# Editing a helical minibinder against a Bacteroidales helix-turn-helix protein

The surface covered by the binder was a patch of nonpolar side chains, bordered by charged residues and exposed loop backbone. It belonged to a DNA-binding helix-turn-helix protein from Bacteroidales, and the 78-residue minibinder lay against it with two helices. All structures and binding effects described here were computed, and none was tested by experiment.

Target sequence: MGTEKINRLKIVLVEQGKTGKWLAGQLGKNEATISRWCSNTSQPSLEMLMKIAAILGISSKDLINNGINNETK

Starting binder: SANLSPAERAEKRRLFAEALALGRDYVREAYAGGPASRVQVATIEMIIRSLREAAELLGSEELKRQTREFIAFVRAQQ

A model of the two together, with the target as the first chain:
Amino acid sequence: MGTEKINRLKIVLVEQGKTGKWLAGQLGKNEATISRWCSNTSQPSLEMLMKIAAILGISSKDLINNGINNETK
Amino acid sequence: SANLSPAERAEKRRLFAEALALGRDYVREAYAGGPASRVQVATIEMIIRSLREAAELLGSEELKRQTREFIAFVRAQQ
Repeated sequence: MGTEKINRLKIVLVEQGKTGKWLAGQLGKNEATISRWCSNTSQPSLEMLMKIAAILGISSKDLINNGINNETK
Repeated sequence: SANLSPAERAEKRRLFAEALALGRDYVREAYAGGPASRVQVATIEMIIRSLREAAELLGSEELKRQTREFIAFVRAQQ
């Protein structure tokens, strides 16, 4: 598959009632970058996922798809 | 490499250690029942890239060695 669903960023943002625009503001990144992460067409580094998890108050493991989970749709 | 403060270097070393521990746990779980899925392989590749980038940024031969050891650990599961 060309766009493996490595991260759960979009799912978690929706669960917390946050937008990609909001997250872009928190990180100093443009919205296009966040959009590509949310669609899994590009991936943040693991360090970036850890920063996002801290911002969201969750474990970084919650932002990573384990490949067995039905959440990939 | 970037002009990192001592505090920034310490934080990146801490994040590297956390990423390595997470990576080892992920790999064990991914291969526990047989071959890893395509999603799991892609995730492991992302972890490897992250470890390499951090080791390079810090200019640390020790962290580069730990990254190579992690890659060998992954290969041993395949």

The target's Ile6, Leu46, Leu49, Met50 and Ile64 formed the nonpolar patch. Around it lay Glu4, Glu47, Lys61 and the loop from Asn65 to Gly67. Each round edited the best design so far, called the incumbent, and was judged against it.

1. Alanine 42, in the binder's helix 2, was changed to arginine. The alanine had rested against the target's Glu4 and Ile6. The edit was predicted to be neutral, and the starting design remained the incumbent. Arg42 kept the Ile6 contact and formed a salt bridge with Glu4, but an ion pair at the edge of an interface may only repay the cost of desolvating and ordering a long side chain.

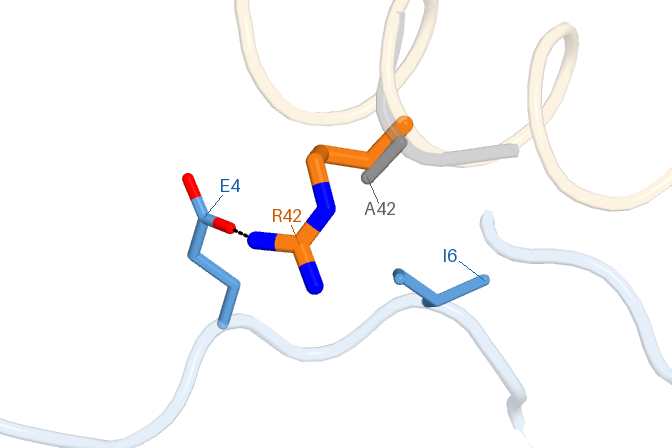
Alanine 42 to arginine, with the old side chain in gray, the new one in orange, and the target's Glu4 and Ile6 in blue. The close-ups each come from a single predicted structure, whose polar contacts are dashed; the text follows the consensus of the predictions, so the two can differ.

2. Leucine 22 in helix 1, which lay against the target's Lys61 and Ile64, was changed to isoleucine. Predicted affinity rose, and the variant became the incumbent. Ile22 touched the target's Met50 instead, while the binder's Tyr26 picked up the contact with Ile64. Moving the branch nearer the backbone may have let these two binder residues share the nonpolar surface more effectively.

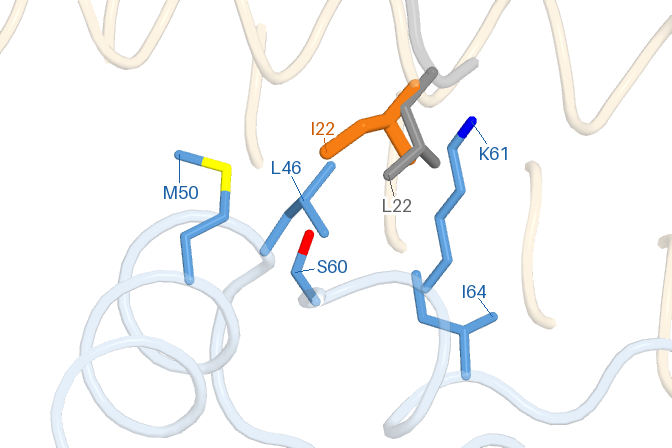
Leucine 22 to isoleucine, near the target's Met50, Lys61 and Ile64.

3. Three edits were combined: lysine 12 to histidine, glutamine 40 to threonine and serine 50 to phenylalanine. In helix 1, Lys12 had formed a salt bridge with the target's Glu47; in helix 2, Gln40 and Ser50 had hydrogen-bonded to the target backbone at Asn66 and Leu46, respectively. The variant was predicted to bind much more weakly and was set aside. Thr40 preserved its hydrogen bond, but His12 only grazed Glu47, and Phe50 traded its hydrogen bond for packing against the target's Leu46 and Glu47. Contacts shifted along both helices, suggesting crowding by the ring, although no single edit could be blamed.

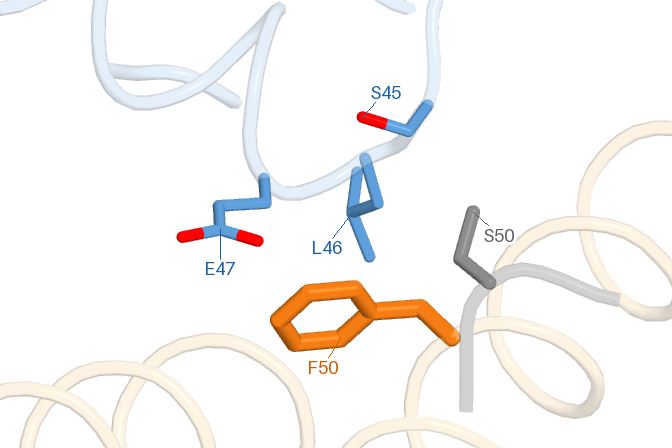
Serine 50 to phenylalanine, beside the target's Ser45, Leu46 and Glu47.

4. Threonine 43, a helix 2 residue in contact with the target's Ile6, was changed to serine. This was predicted to weaken binding, so threonine stayed. Ser43 made only glancing contact with the target's Ile6, Ile64 and Asn65. Serine retains the hydroxyl but lacks the methyl group, which had probably supplied useful packing.

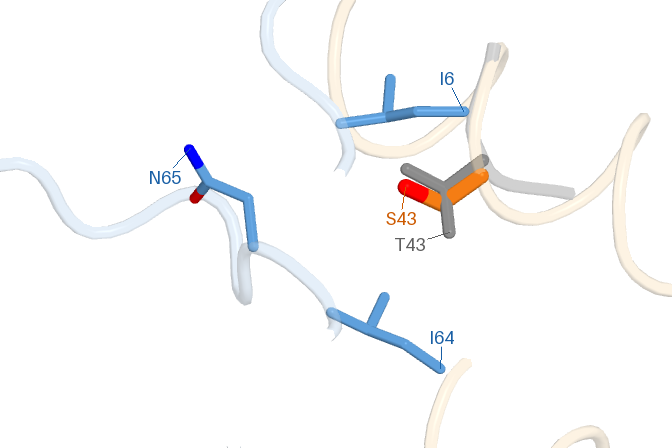
Threonine 43 to serine, with the target's Ile6, Ile64 and Asn65.

5. This round changed leucine 15 to methionine, arginine 38 to lysine and glutamine 40 to tyrosine. Leu15 in helix 1 had touched the target's Glu47 and Met50, Arg38 in helix 2 had paired with its Glu4, and Gln40 had bonded to its Asn66 backbone. Predicted affinity fell, and the incumbent stood. Met15 extended its contacts to the target's Lys51, Tyr40 lay along the loop and hydrogen-bonded to the Gly67 backbone, and Lys38 scarcely reached Glu4. The lost salt bridge was a plausible cause, but the effects were not separated.

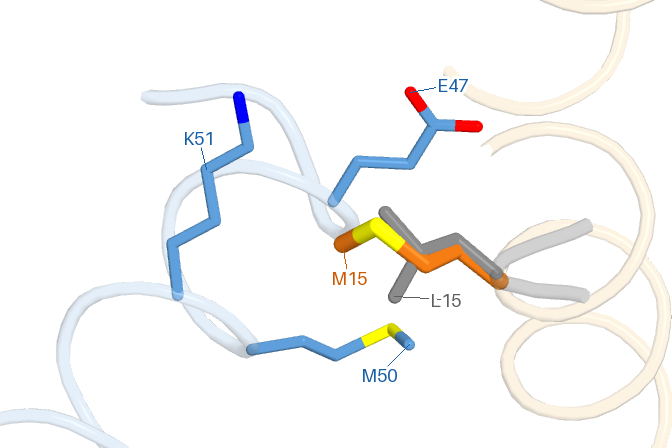
Leucine 15 to methionine, with the target's Glu47, Met50 and Lys51.

6. Isoleucine 22, which sat against the target's Met50, was changed to tyrosine. The edit was predicted to be deleterious and was not kept. Tyr22 contacted the target's Lys61 and Ile64, and the binder's Tyr26 lost its hold on Ile64. The pattern resembled that of the starting leucine, suggesting that positions 22 and 26 competed for surface in this background.

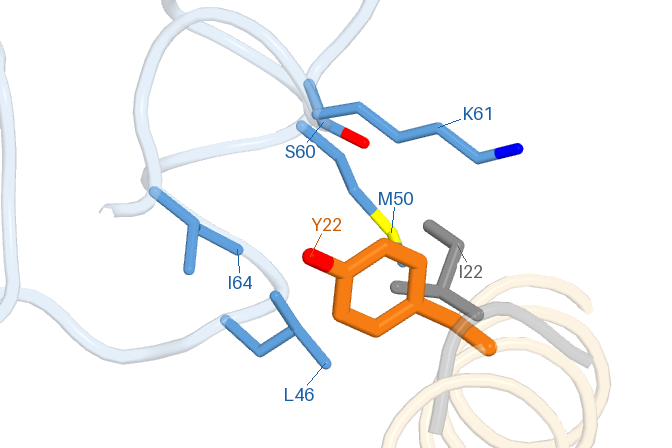
Isoleucine 22 to tyrosine, near the target's Met50, Lys61 and Ile64.

7. Aspartate 25 in helix 1, the salt-bridge partner of the target's Lys61, was changed to glutamate. Predicted affinity was essentially unchanged, and aspartate was retained. Glu25 formed the same bridge, presumably because the flexible lysine could accommodate an extra methylene group.

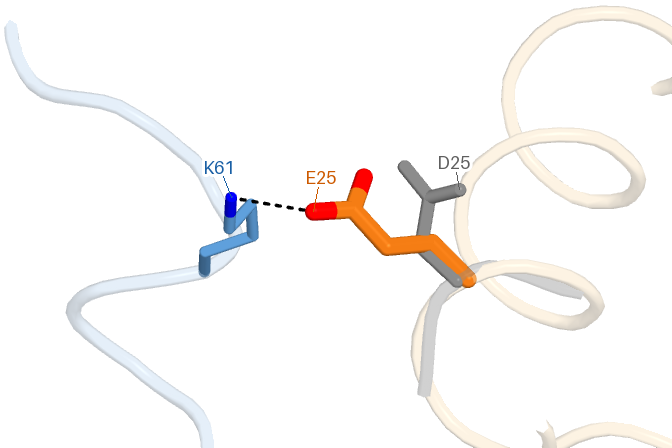
Aspartate 25 to glutamate, opposite the target's Lys61.

8. Aspartate 25, still paired with the target's Lys61, was next changed to leucine. The edit was predicted to destabilize the complex severely and was discarded. The binder could no longer be placed reliably on the target, so no new contacts could be assigned. Alongside the glutamate result, this suggested that the position favored a negative charge, or at least a polar group.

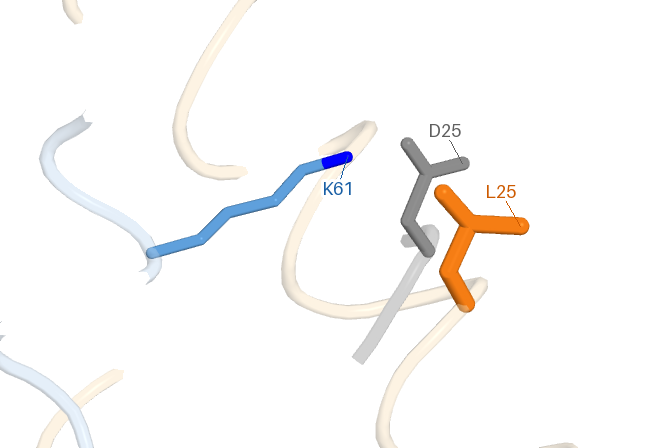
Aspartate 25 to leucine, with the target's Lys61.

9. Tyrosine 26 in helix 1 was changed to glutamine. The tyrosine had lain against the target's Ile64 and Asn66 and hydrogen-bonded to the backbone of Asn65. Predicted affinity fell sharply, leaving the incumbent in place. Gln26 merely brushed the loop, and the binder's Thr43 left Ile6 for Ile64 and the Asn65 backbone. Glutamine can form hydrogen bonds, but it probably lacked the reach and broad, rigid face of the ring.

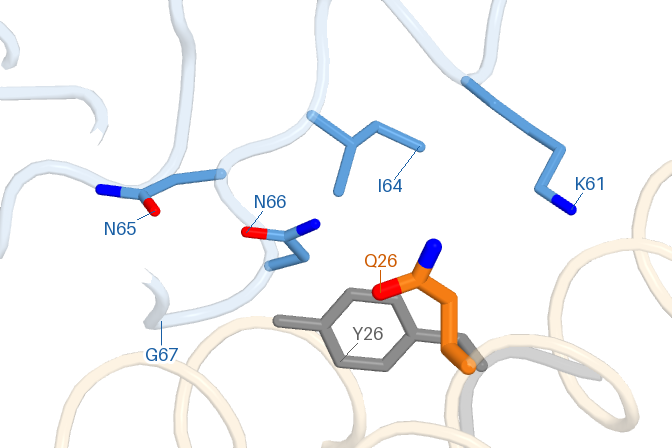
Tyrosine 26 to glutamine, beside the target's Ile64, Asn65 and Asn66.

10. The edits were aspartate 25 to asparagine, serine 37 to threonine and isoleucine 47 to glutamate. Asp25 had paired with the target's Lys61, Ser37 sat in a loop without a lasting target contact, and Ile47 in helix 2 had touched the target's Leu46. Together they were predicted to weaken binding greatly, and none was carried forward. No dependable arrangement of the complex emerged. Removing the salt bridge or placing a carboxylate beside a leucine could each have been costly.

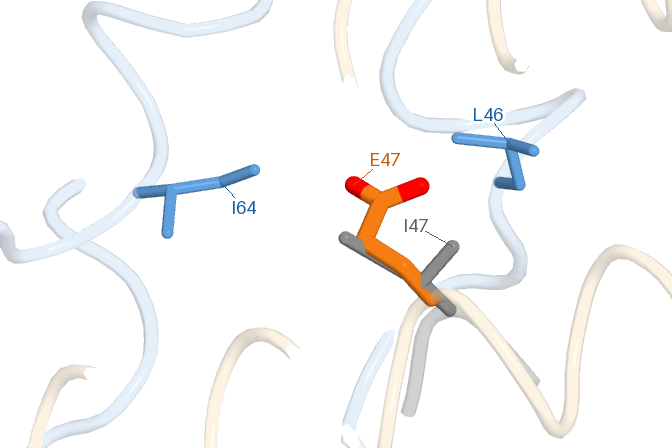
Isoleucine 47 to glutamate, with the target's Leu46 and Ile64.

11. Threonine 43, resting on the target's Ile6, was changed to valine. The variant was predicted to bind more tightly and became the incumbent. Val43 touched both Ile6 and Ile64 of the target. Valine has nearly the shape of threonine, with a methyl in place of the hydroxyl. The order of valine above threonine above serine therefore suggested that this site rewarded nonpolar surface.

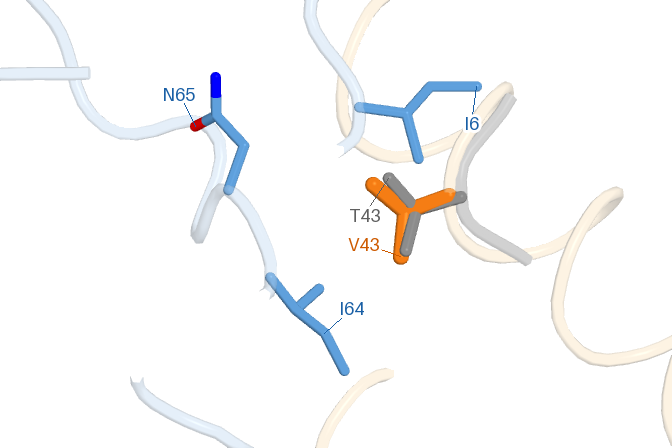
Threonine 43 to valine, with the target's Ile6, Ile64 and Asn65.

12. Leucine 15, which contacted the target's Glu47 and Met50, was changed to phenylalanine. The edit was predicted to destabilize the complex, and the incumbent was unchanged. Phe15 kept both contacts and reached the target's Leu46, but the binder's Ile22 lost Met50. With these neighbors, accommodating the ring may have cost more than its added packing returned.

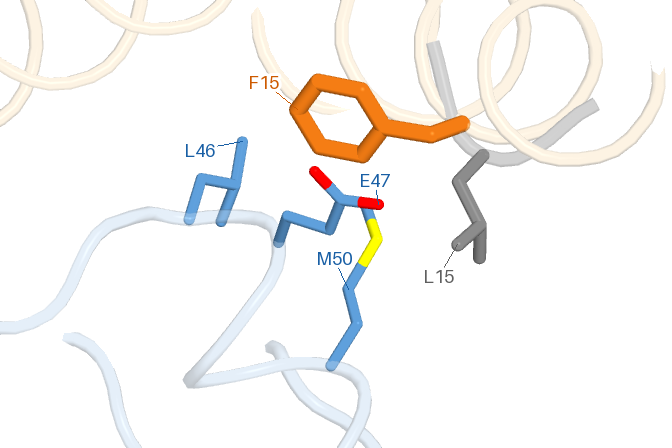
Leucine 15 to phenylalanine, with the target's Leu46, Glu47 and Met50.

13. Leucine 15 to phenylalanine was combined with isoleucine 22 to leucine and methionine 46 to phenylalanine. Leu15 had touched the target's Glu47 and Met50, Ile22 its Met50, and Met46, in helix 2, its Ile6 and Leu46. The combination was predicted to strengthen binding, and all three edits entered the incumbent. Phe15 added the target's Leu46 to its contacts, Phe46 added Leu49, and Leu22 returned to Lys61 and Ile64. The binder's Ala19 and Ile47 lost their packing on Leu46, and Ser50 lost its hydrogen bond. Broader aromatic coverage of the patch may have outweighed those losses, though this round alone could not apportion the credit.

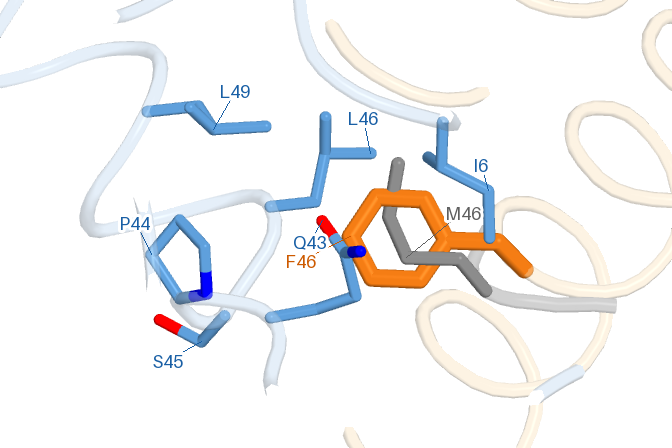
Methionine 46 to phenylalanine, near the target's Ile6, Leu46 and Leu49.

14. Phenylalanine 15, now spanning the target's Leu46, Glu47 and Met50, was changed back to leucine. Predicted affinity fell, so phenylalanine stayed. Leu15 did not reach Leu46, although the binder's Ala19 regained that contact and its Asp25 formed a salt bridge with the target's Lys61. Read with round 12, this showed that the preference at position 15 depended on position 22, position 46 or both. One possibility was that Leu22, directed away from the target's Met50, left room for the ring.

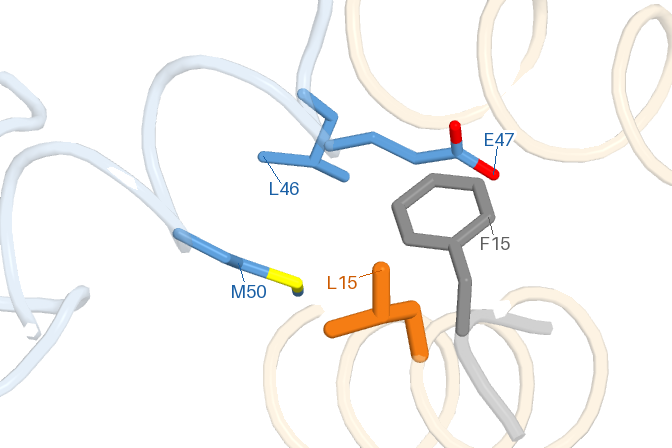
Phenylalanine 15 to leucine, with the target's Leu46, Glu47 and Met50.

15. Glutamate 18 in helix 1, which leaned on the target's Met50, was changed to glutamine. The predicted effect was neutral, and the incumbent kept glutamate. Gln18 made the same contact, which probably depended on the shared carbon stem more than on charge.

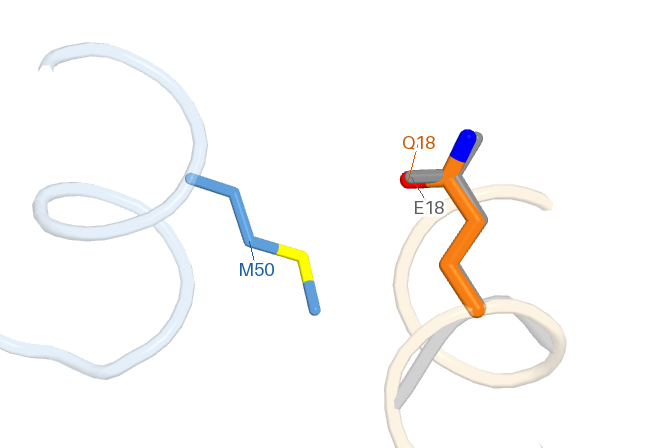
Glutamate 18 to glutamine, beside the target's Met50.

16. This round changed phenylalanine 15 to glycine, valine 39 to glutamate and phenylalanine 46 to arginine. Between them, the rings had covered the target's Ile6, Leu46, Glu47, Leu49 and Met50, while Val39 in helix 2 had touched its Asn65. The set was predicted to be strongly deleterious and was dropped. The binder settled in a different position, where Arg46 paired with the target's Glu15 near the like-charged Arg8, Glu39 met its Asn69, and Gly15 hardly reached its Thr19. Replacing so much nonpolar surface with charges and a gap probably removed the match to the original site.

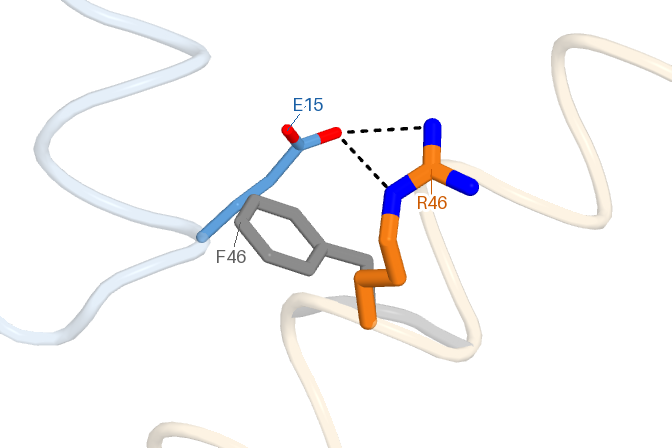
Phenylalanine 46 to arginine near the target's Glu15, with the previous binder superimposed on the new placement.

17. Alanine 19 to tyrosine, leucine 22 to aspartate and valine 43 to tyrosine were tried together. Ala19 in helix 1 had only skimmed the target's Leu46 and Met50, Leu22 had contacted its Lys61 and Ile64, and Val43 its Ile6 and Ile64. The variant was predicted to bind far more weakly, and the incumbent stood. Its placement was too uncertain for contacts to explain the result. Two bulky rings in small spaces and a charge beside nonpolar surface were all possible causes.

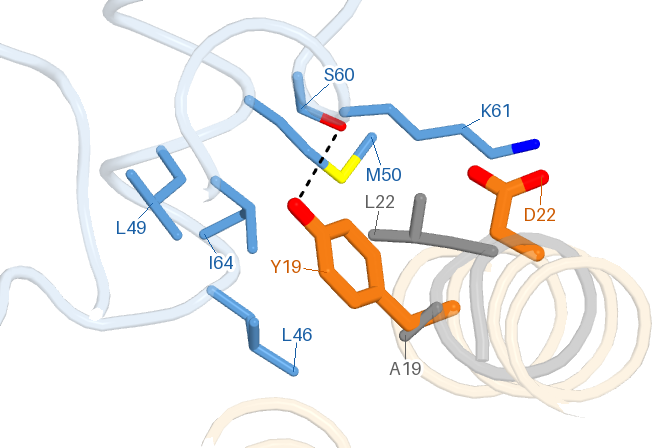
Alanine 19 to tyrosine and leucine 22 to aspartate, with the target's Leu46, Met50, Lys61 and Ile64.

18. Lysine 12, which lay along the target's Glu47 and formed a salt bridge with it, was changed to glycine. Predicted affinity held about level, and lysine was retained. Gly12 had no persistent contact with the target. As in round 1, a peripheral ion pair appeared to contribute little, perhaps because water solvated the separate charges about as well.

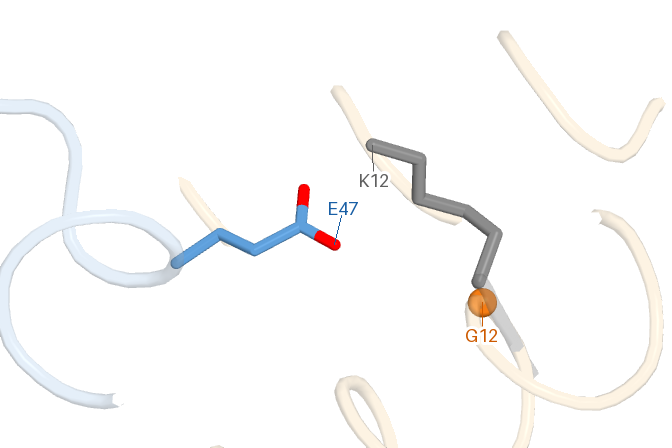
Lysine 12 to glycine, opposite the target's Glu47.

19. Phenylalanine 46, seated against the target's Ile6, Leu46 and Leu49, was changed to leucine. This was predicted to weaken binding greatly, so the ring stayed. The new leucine made only marginal contact with those residues, and a restored hydrogen bond from the binder's Ser50 to the target's Leu46 backbone did not compensate. Methionine and phenylalanine both reach farther than leucine and both had packed here, suggesting that the site required length as well as hydrophobicity.

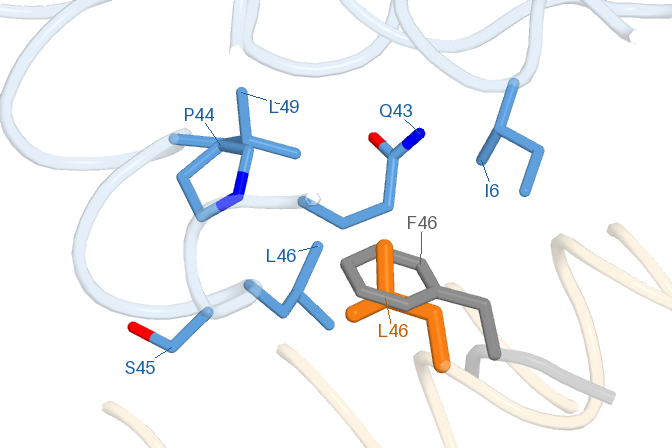
Phenylalanine 46 to leucine, near the target's Ile6, Leu46 and Leu49.

The best design overall was the incumbent from round 13, which was predicted to bind far more tightly than the start and had a confidently modeled interface. Its net edits were leucine 15 to phenylalanine, threonine 43 to valine and methionine 46 to phenylalanine, since position 22 had returned to leucine.

Final binder: SANLSPAERAEKRRFFAEALALGRDYVREAYAGGPASRVQVAVIEFIIRSLREAAELLGSEELKRQTREFIAFVRAQQ

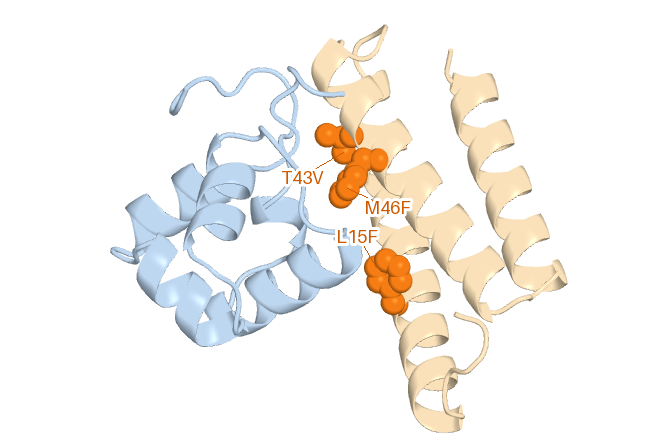
The final complex, with the target in pale blue, the binder in pale orange, and side chains that differ from the start as orange spheres.

The predictions favored a binder that covered the target's nonpolar patch with closely fitted side chains. On helix 2, this meant a far-reaching hydrophobic residue at position 46 and a compact one at 43, as phenylalanine and valine provided. On helix 1, it meant tyrosine at 26, to pack against the target loop and hydrogen-bond to its backbone, and nonpolar residues at 15 and 22 chosen with their neighbors in mind. Phe15 was favored alongside Leu22 and Phe46, but not alongside Ile22 and Met46.

Around the edge, the predictions favored an acidic residue at binder position 25, although its salt bridge was not a steady feature of the final model. Arg38 and Gln40 supplied polar contacts whose individual worth was not isolated, whereas the charge changes tried singly at 12, 18 and 42 mattered little. The edits to avoid were shortening the side chains at 26, 43 or 46, and placing leucine at 25 or tyrosine at 22. On the less direct evidence of combined edits, the predictions also disfavored charges facing the nonpolar patch and bulky rings at 19, 43 or 50.